Scientist: The target is a PH domain-containing protein from Erwiniaceae: MRKRIPVSSVPDEENESEWISLIQRIIPKIETELTGSLLWYSQNAQYVPGSVKIISVEQTEPSGYKMTYSFCWNVFNACLDIDADETTIQSVNFESRPDALIFDFIDTERAAAADEL

The starting antibody Fv, numbered sequentially along each chain, is: VH: QVQLVESGGGVVRPGRSLRLSCAASGFTLSPKLMNWVRQAPGKGLEWVAYILNPEFDIYYRDSVKGRFTISRDDSKNTLYLQMNSLRTEDTAVYYCARMIFLVYHGGRIEVNDDVWGLGTTVTVSS VL: DIVMTQSPLSLSVTPGEPASISCRSSQSLLDILGLNELDWYLQKPGHSPQLLIYLGSSRDSGVPDRFSGSGSGTEYTLKISRVEAEDVGVYYCMQSRKPPYTFGQGTKLEIK

Folding the sequences together gives this model.
């Protein structure tokens, strides 16, 4: 699933810290999509709101980027008396446009495969 | 060729400081999981610290917390270990290592190669 | 901390014969996705450690197929189907499930 996020301008390609600052401001708009894959991994897992952290933003091609990020989630298992936070590290690809960032979230591909059943 | 080269080891008295350096070539340290691992003479391997993101993804073994600081300088592609208040039990060969790091991409696993330096020797003695 | 216990601590093997090293962890090394975050290293005499097996059973690039890893959860095994002279050294298991990362005590493999 591709999601377009409007921005007023984009940083220079080489300025990772400005890319991180820009994406930090838009995290609330994409937080659900960034962490939505958790539901495919475990039904007992609950995302810890606000826990998304950007590790890096790398240019992979002209106007193409990969963001590596982490987030926390909680696992509860009453049989083992476990209530602990876990951290997962993921990546997402996005494209830059003069007025937008376009994130390529894989959840849509997963949902489409499930619909075939 | 991917390579890690440690330097900065030496012989010091307890309570003194040393700074280890690990120069990387053939790859960029960010966003790799970089580690220090030590080995006391005649003993096994002991993990010391790692760094992934310098602002919030740094961990230390308990026996070095507050005394050791891991850091990196991306402009020099160099990893550091600042070792303060050294003790005799810190005597070891110190290895710099890029360890296996799992990144999930839509349920797939992306894994990088494991790389170790040759080590640098730290001796803390009276 | 997750404690890693290896056995045996020393192993003397005739060339061409099999060898087996076990590693037990004090906690499960399975992550939520069912990956075993257990690695095997070989440190040859006078050398740095080199990765052999990652994620319990995956061979690193260039590692001969006579090396195999198995196990899950808290019990893991490294097998060498036919030991060769170049296999001499100390073998370590390591967990990367939770910091601090921890190694087993090491298993010294020698040729008879």
């Amino acid at each position: 699933m591709r999601k377009r996020i409007p921005v007023s301008s984009v940083p220079d390609e080489e300025n990772e810290s400005e890319w991180i600052s820009l994406i930090q401001r838009i995290i609330p708009k994409i937080e659900t999509e960034l962490t939505g894959s958790l539901l495919w991994y475990s039904q007992n897992a609950q995302y810890v709101p606000g826990s998304v952290k950007i590790i890096s933003v790398e240019q992979t091609e002209p106007s193409g980027y990969k963001m590596t990020y982490s987030f926390c989630w909680n696992v509860f298992n009453a049989c083992l008396d476990i209530d602990a936070d876990e951290t997962t590290i993921q990546s997402v690809n996005f494209e830059s446009r003069p007025d937008a960032l376009i994130f390529d979230f894989i959840d849509t591909e997963r949902a489409a495969a499930a619909d075939e059943l | 060729q991917v390579q890690l080269v440690e330097s900065g080891g030496g012989v010091v008295r307890p309570g003194r400081s040393l700074r280890l350096s690990c120069a990387a070539s053939g790859f960029t340290l960010s966003p790799k999981l970089m580690n220090w691992v030590r080995q006391a003479p005649g003993k096994g391997l002991e993990w010391v610290a790692y760094i992934l993101n310098p602002e919030f993804d740094i961990y230390y073994r308990d026996s070095v917390k507050g005394r050791f600081t891991i850091s990196r300088d991306d402009s020099k592609n160099t990893l550091y270990l600042q070792m303060n208040s050294l003790r005799t039990e810190d005597t070891a060969v110190y290895y710099c290592a890029r360890m296996i790091f799992l990144v999930y991409h839509g349920g797939r696993i992306e894994v990088n190669d494991d790389v170790w330096g040759l080590g640098t020797t730290v001796t803390v003695s009276s | 901390d997750i404690v890693m216990t290896q056995s045996p601590l020393s192993l003397s093997v005739t060339p061409g014969e099999p060898a087996s090293i076990s590693c037990r962890s004090s906690q499960s090394l399975l992550d939520i996705l069912g990956l075993n975050e257990l690695d095997w290293y070989l440190q040859k005499p006078g050398h740095s450690p080199q990765l052999l097996i990652y994620l319990g059973s995956s061979r690193d690039s260039g590692v001969p197929d006579r090396f195999s890893g198995s196990g899950s959860g808290t019990e893991y095994t490294l097998k060498i189907s036919r030991v060769e002279a170049e296999d001499v050294g100390v073998y370590y298991c390591m967990q990367s499930r939770k910091p601090p990362y921890t190694f087993g005590q090491g298993t010294k493999l020698e040729i008879k």

Colleague: The structures and outcomes here are all computed predictions, with no binding measurements behind them.

Scientist: For the first step, tell me what heavy-chain V103L does to predicted affinity.

Colleague: Lowers it sharply. This CDR-H3 valine rests against target strand residues I89 and Q90, and with leucine no reliable binding arrangement emerges. The longer side chain may not fit, so valine stays.

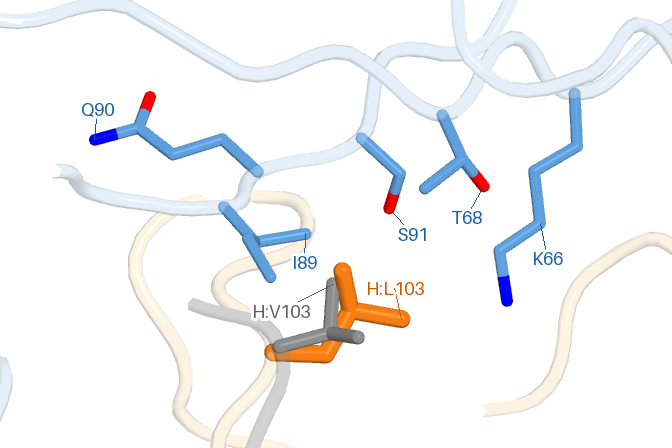
Heavy-chain V103L beside target I89 and Q90, with the old side chain gray, the new one orange and target residues blue. Only one of the repeated predictions is pictured each time, with dashes for its possible hydrogen bonds; the text goes by what most predictions agree on, which may be fewer bonds.

Scientist: Should I expect heavy-chain E110Q to leave binding intact, or change it?

Colleague: Expect it roughly intact. Glutamine gives up a salt bridge to target K66, suggesting that this charge pair contributes little. The start remains the running best.

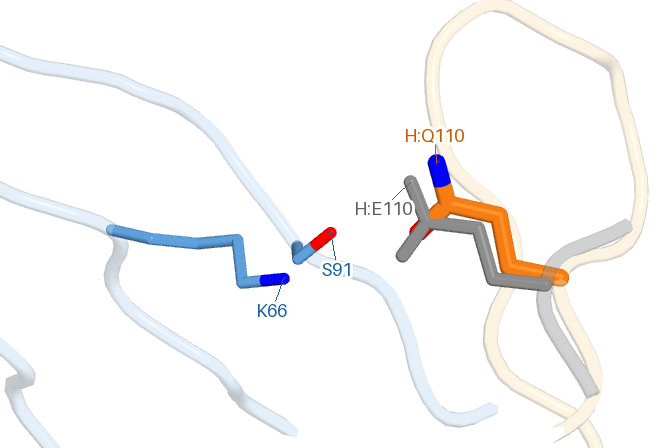
Heavy-chain E110Q near target K66 and S91.

Scientist: Would heavy-chain L102P/I109L be a stronger or weaker candidate?

Colleague: Stronger, by prediction, and it becomes the running best. Position 102 still only grazes target I89, and 109 has no steady contact. Elsewhere, heavy-chain S30 gains a hydrogen bond to target E16, and heavy-chain N53 settles against target I55. The pair may act indirectly by reshaping CDR-H3.

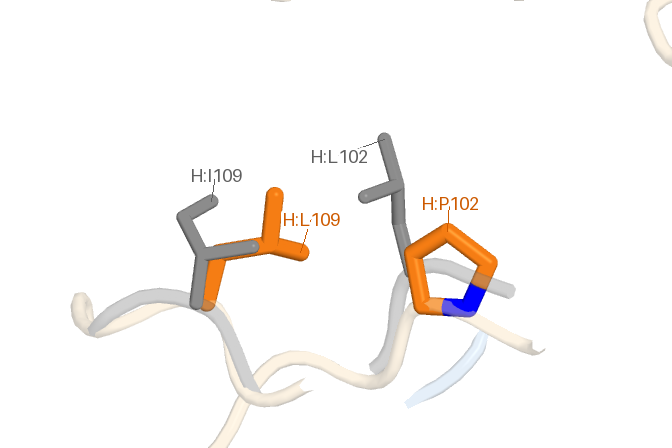
Heavy-chain L102P/I109L, with no target residue close enough to draw.

Scientist: Does heavy-chain P31G weaken the interaction?

Colleague: No, the modelled interaction tightens, and glycine is carried forward. The CDR-H1 proline lies against target S56 and E58, whereas glycine just brushes target I55 and S56. Reduced contact doesn't explain the gain; a freer backbone might.

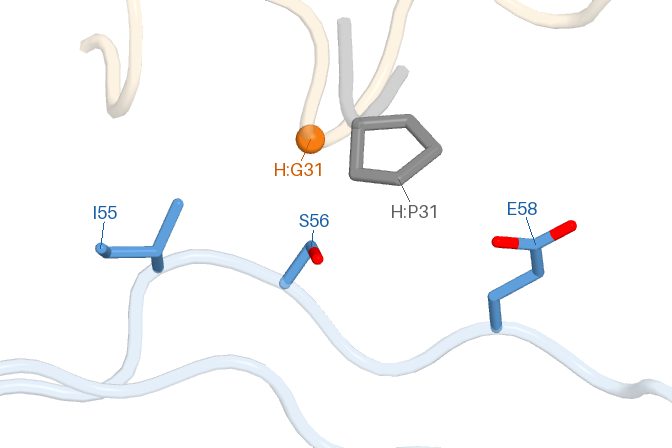
Heavy-chain P31G beside target I55, S56 and E58.

Scientist: Can heavy-chain G31D/V103H be regarded as beneficial?

Colleague: No, it is predicted to be very detrimental and is dropped. Valine nestles among target T68, I89, Q90 and S91, while the variant cannot be placed with confidence. Crowding at 103 would fit the leucine result, though the aspartate may contribute.

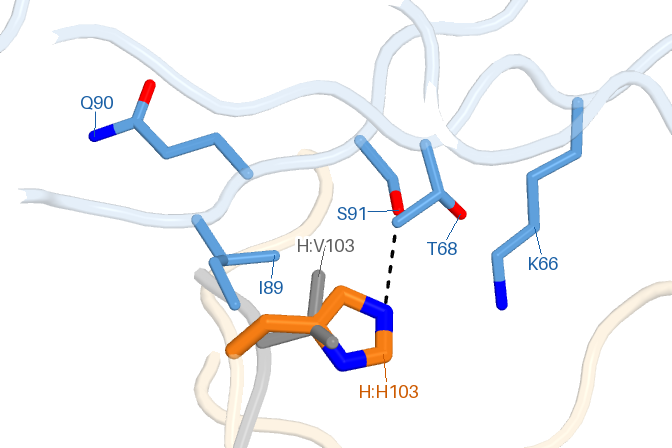
Heavy-chain V103H among target T68, I89, Q90 and S91.

Scientist: What does heavy-chain F56A/H105N do to predicted affinity?

Colleague: Lowers it, so neither mutation stays. Alanine still touches target K53. The histidine hydrogen-bonds to target S91's side chain and backbone, whereas asparagine bonds to target N93. Heavy-chain Y104 also loses its backbone bond to target I89, so strand pairing may suffer.

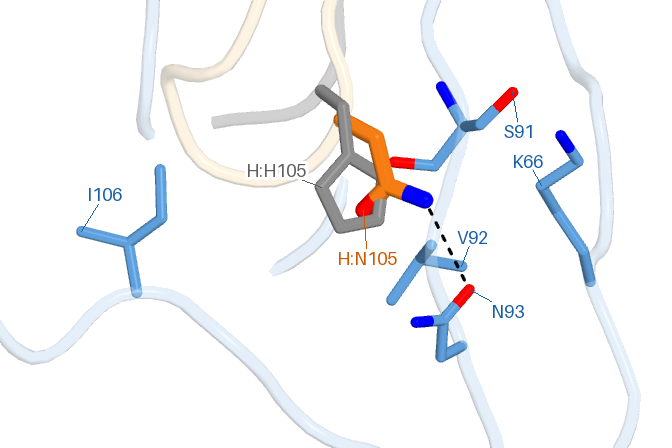
Heavy-chain H105N near target S91, V92 and N93.

Scientist: Should I expect heavy-chain H105L with light-chain G34Y to change binding?

Colleague: Expect a change for the worse; the running best stands. Leucine lies along target S91, V92 and N93 but cannot supply histidine's hydrogen bonds, and the bond from heavy-chain Y104 to target I89 again disappears. The new tyrosine scarcely reaches target Y41, and neither mutation's effect is isolated.

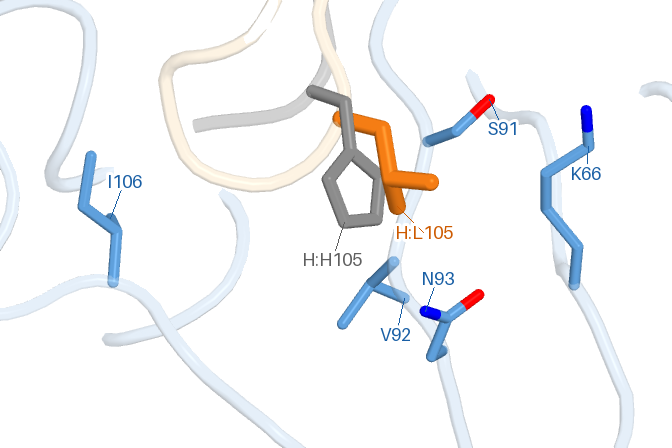
Heavy-chain H105L near target S91, V92 and N93.

Scientist: Would heavy-chain G106K with light-chain L33W be a stronger or weaker candidate?

Colleague: Much weaker, by prediction, and it is set aside. The glycine skims the target, and the leucine sits against target Y41 and W73. Either larger replacement might crowd the interface, but there is no dependable variant complex to show which.

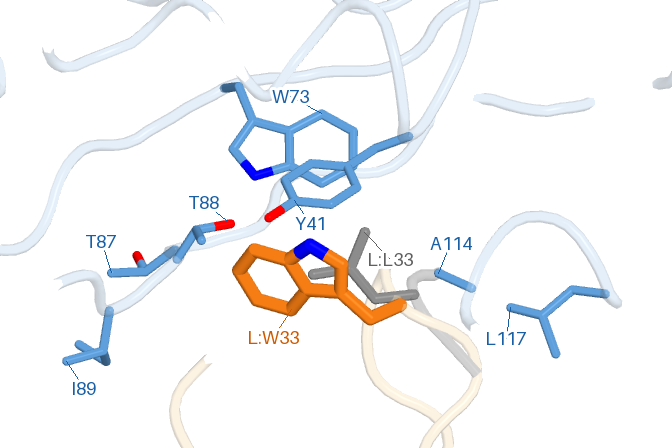
Light-chain L33W laid onto the earlier design's pose, near target Y41 and W73.

Scientist: Does heavy-chain T28S/D57F weaken the interaction?

Colleague: Yes, the predicted interaction weakens greatly, so both are discarded. The threonine has no steady contact and the aspartate only grazes target I55, yet the variant finds no convincing placement. The contacts don't explain this.

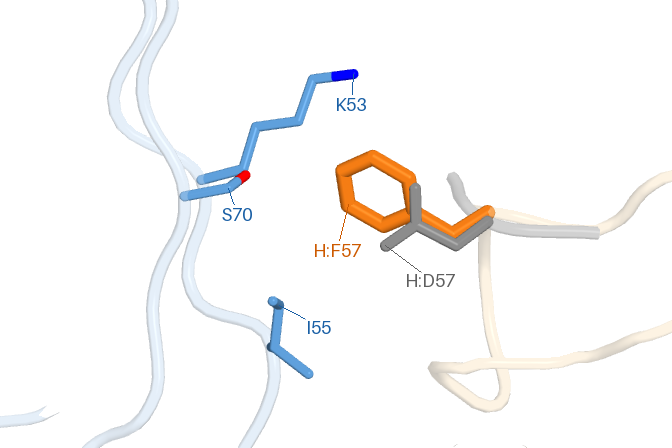
Heavy-chain D57F laid onto the earlier design's pose, near target K53, I55 and S70.

Scientist: Can light-chain I32Q/E37Y be regarded as beneficial?

Colleague: Yes, it is predicted to help, and both join the running best. In CDR-L1, glutamine loses isoleucine's contact with target V75 but keeps those with W73, A84 and E86. Position 37 has no steady contact either way. A polar residue at 32 and one less negative charge may suit the area around target E86, though the credit cannot be divided.

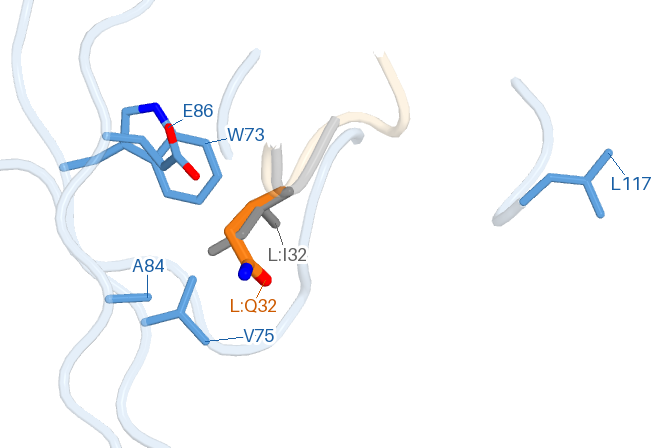
Light-chain I32Q beside target W73, V75, A84 and E86.

Scientist: Tell me what heavy-chain N53V/F56L does to predicted affinity.

Colleague: Leaves it about unchanged, so it isn't adopted. In CDR-H2, valine trades hydrogen bonds to the backbone of target I54 and I55 for packing against I55, while leucine loses phenylalanine's contact with target K53. A new salt bridge from heavy-chain D57 to that lysine may compensate.

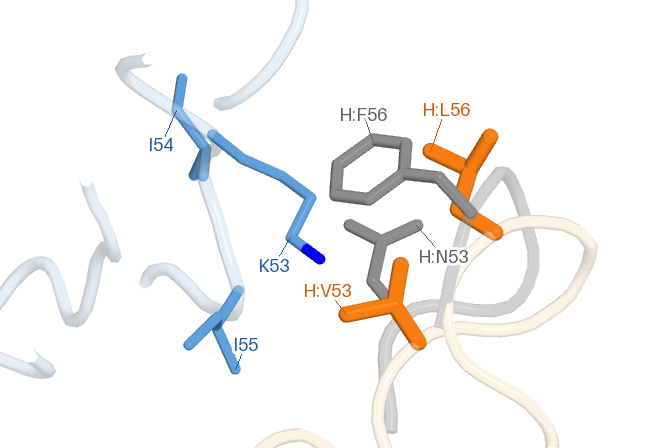
Heavy-chain N53V/F56L beside target K53, I54 and I55.

Scientist: Should I expect heavy-chain H105Y with light-chain D31Y to change binding?

Colleague: Expect it to be far worse; neither is kept. Tyrosine at 105 swaps the hydrogen bonds to target S91 for one to N93, and heavy-chain E110 loses its salt bridge. Tyrosine at 31 replaces a like-charge approach to target E86 with a hydrogen bond, but light-chain Q32 loses packing against target A84 and E86. Either site could be responsible.

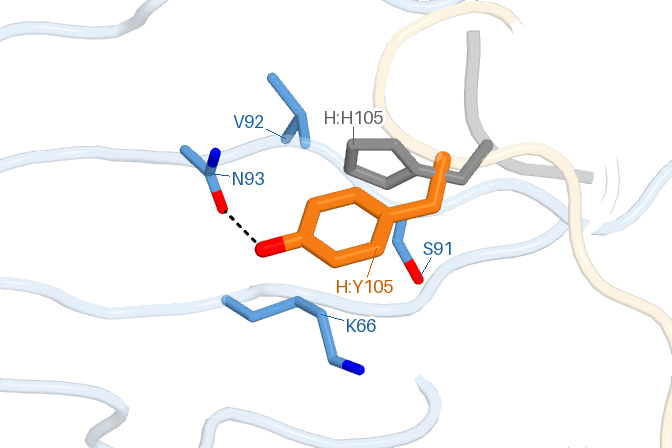
Heavy-chain H105Y near target K66, S91 and N93.

Scientist: Would heavy-chain N53S/Y104F be a stronger or weaker candidate?

Colleague: Neither; it is predicted to be about equivalent, and the running best stands. Serine loses asparagine's bonds to target I54 and I55. Phenylalanine keeps the backbone-to-backbone bonds with target I89 and S91, which need no tyrosine hydroxyl.

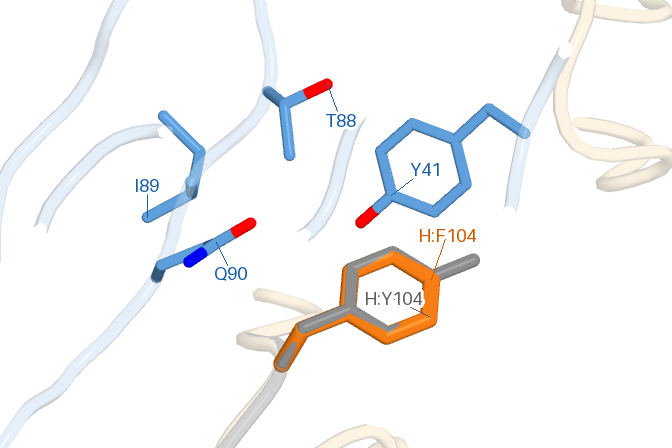
Heavy-chain Y104F near target Y41, T88, I89 and Q90.

Scientist: Does light-chain Q32Y/R97N weaken the interaction?

Colleague: Yes, the modelled interaction is far weaker, and the pair is dropped. Tyrosine still meets target W73, but position 32's backbone hydrogen bond to target E86 goes, as does the CDR-L3 arginine's salt bridge to that glutamate. Losing both plausibly loosens the light chain's hold.

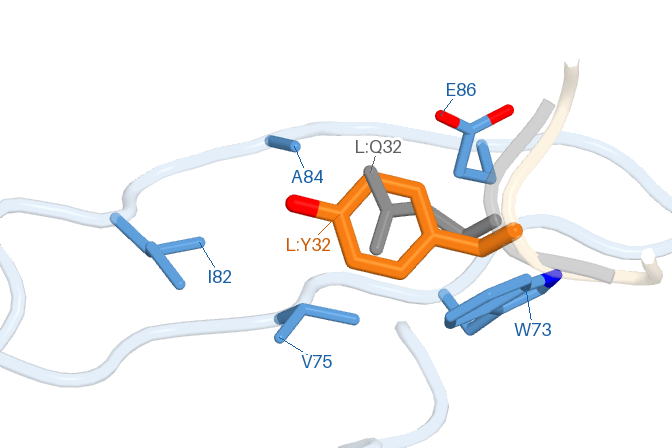
Light-chain Q32Y beside target W73, V75 and E86.

Scientist: Can light-chain L33A be regarded as beneficial?

Colleague: No, it is predicted to be inconsequential, so leucine stays. Alanine keeps contact with target Y41 but not W73. Heavy-chain Y104 gains contacts with target Y41, T88 and Q90, perhaps offsetting the loss.

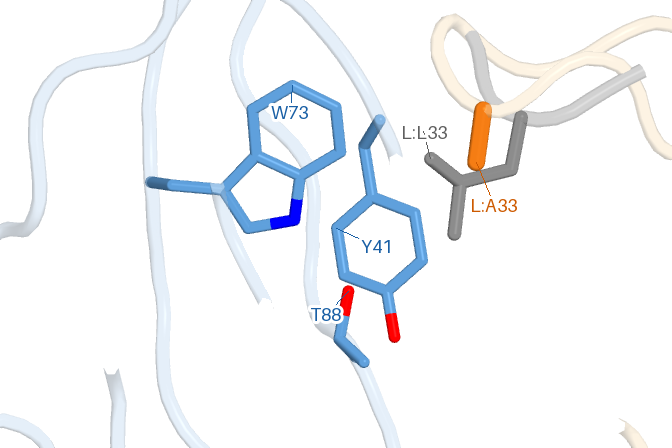
Light-chain L33A near target Y41, W73 and T88.

Scientist: What does heavy-chain G106N do to predicted affinity?

Colleague: Leaves it much the same, and glycine stays. Both residues merely brush target I106, so there seems to be room for asparagine but little for it to gain.

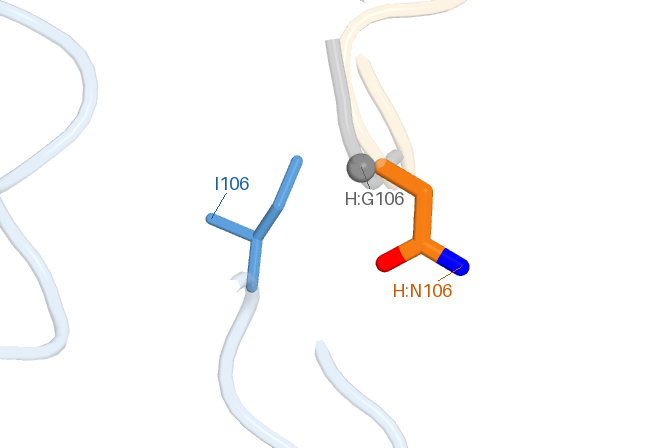
Heavy-chain G106N near target I106.

Scientist: Should I expect light-chain D31R to leave binding intact, or change it?

Colleague: Expect a change for the worse, so aspartate stays. Arginine removes a like-charge pairing with target E86 but hardly touches that residue. Meanwhile light-chain Q32 loses its backbone bond to target E86 and its contact with A84. The aspartate may help hold the loop's shape.

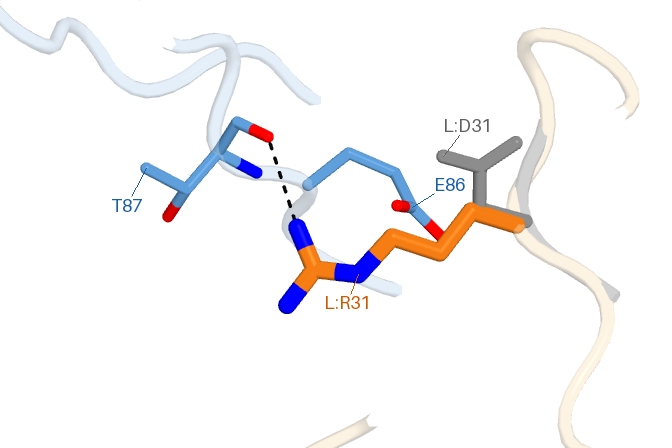
Light-chain D31R near target E86 and T87.

Scientist: Which design is best overall?

Colleague: The one with heavy-chain P31G/L102P/I109L and light-chain I32Q/E37Y, predicted to be far better than the start, with a confidently modelled interface: VH: QVQLVESGGGVVRPGRSLRLSCAASGFTLSGKLMNWVRQAPGKGLEWVAYILNPEFDIYYRDSVKGRFTISRDDSKNTLYLQMNSLRTEDTAVYYCARMIFPVYHGGRLEVNDDVWGLGTTVTVSS VL: DIVMTQSPLSLSVTPGEPASISCRSSQSLLDQLGLNYLDWYLQKPGHSPQLLIYLGSSRDSGVPDRFSGSGSGTEYTLKISRVEAEDVGVYYCMQSRKPPYTFGQGTKLEIK

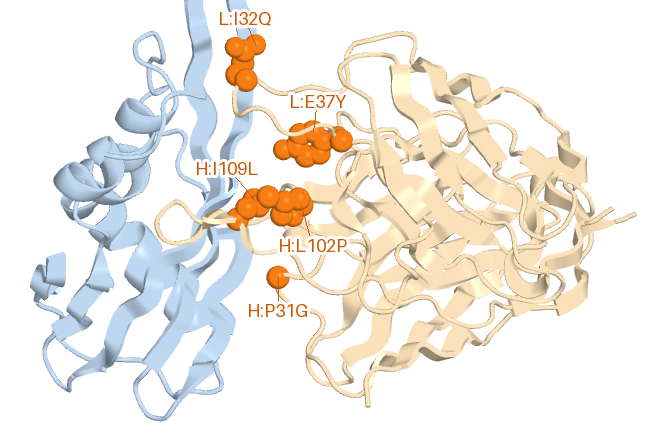
The final complex, with the target pale blue, the binder pale orange and side chains that differ from the start as orange spheres.

Scientist: What does this target want from a binder?

Colleague: The predictions favor a CDR-H3 paired with the target strand around I89 to S91. On the heavy chain, that means a compact valine at 103, tyrosine or phenylalanine at 104 bonding through its backbone, and histidine at 105 bonding to target S91. Heavy-chain G31 and the P102/L109 pair appear to help indirectly.

On the light chain, they favor Q32, introduced alongside Y37, against target W73, with its backbone and light-chain R97 both engaging target E86. Heavy-chain N53 and E110 look more tolerant, as does shrinking light-chain L33.

They disfavor enlarging heavy-chain V103 or putting arginine at light-chain 31. Replacing heavy-chain H105 or light-chain R97, or putting bulky aromatics at heavy-chain 57 or light-chain 31 to 33, also looks risky, although that evidence comes only from paired mutations.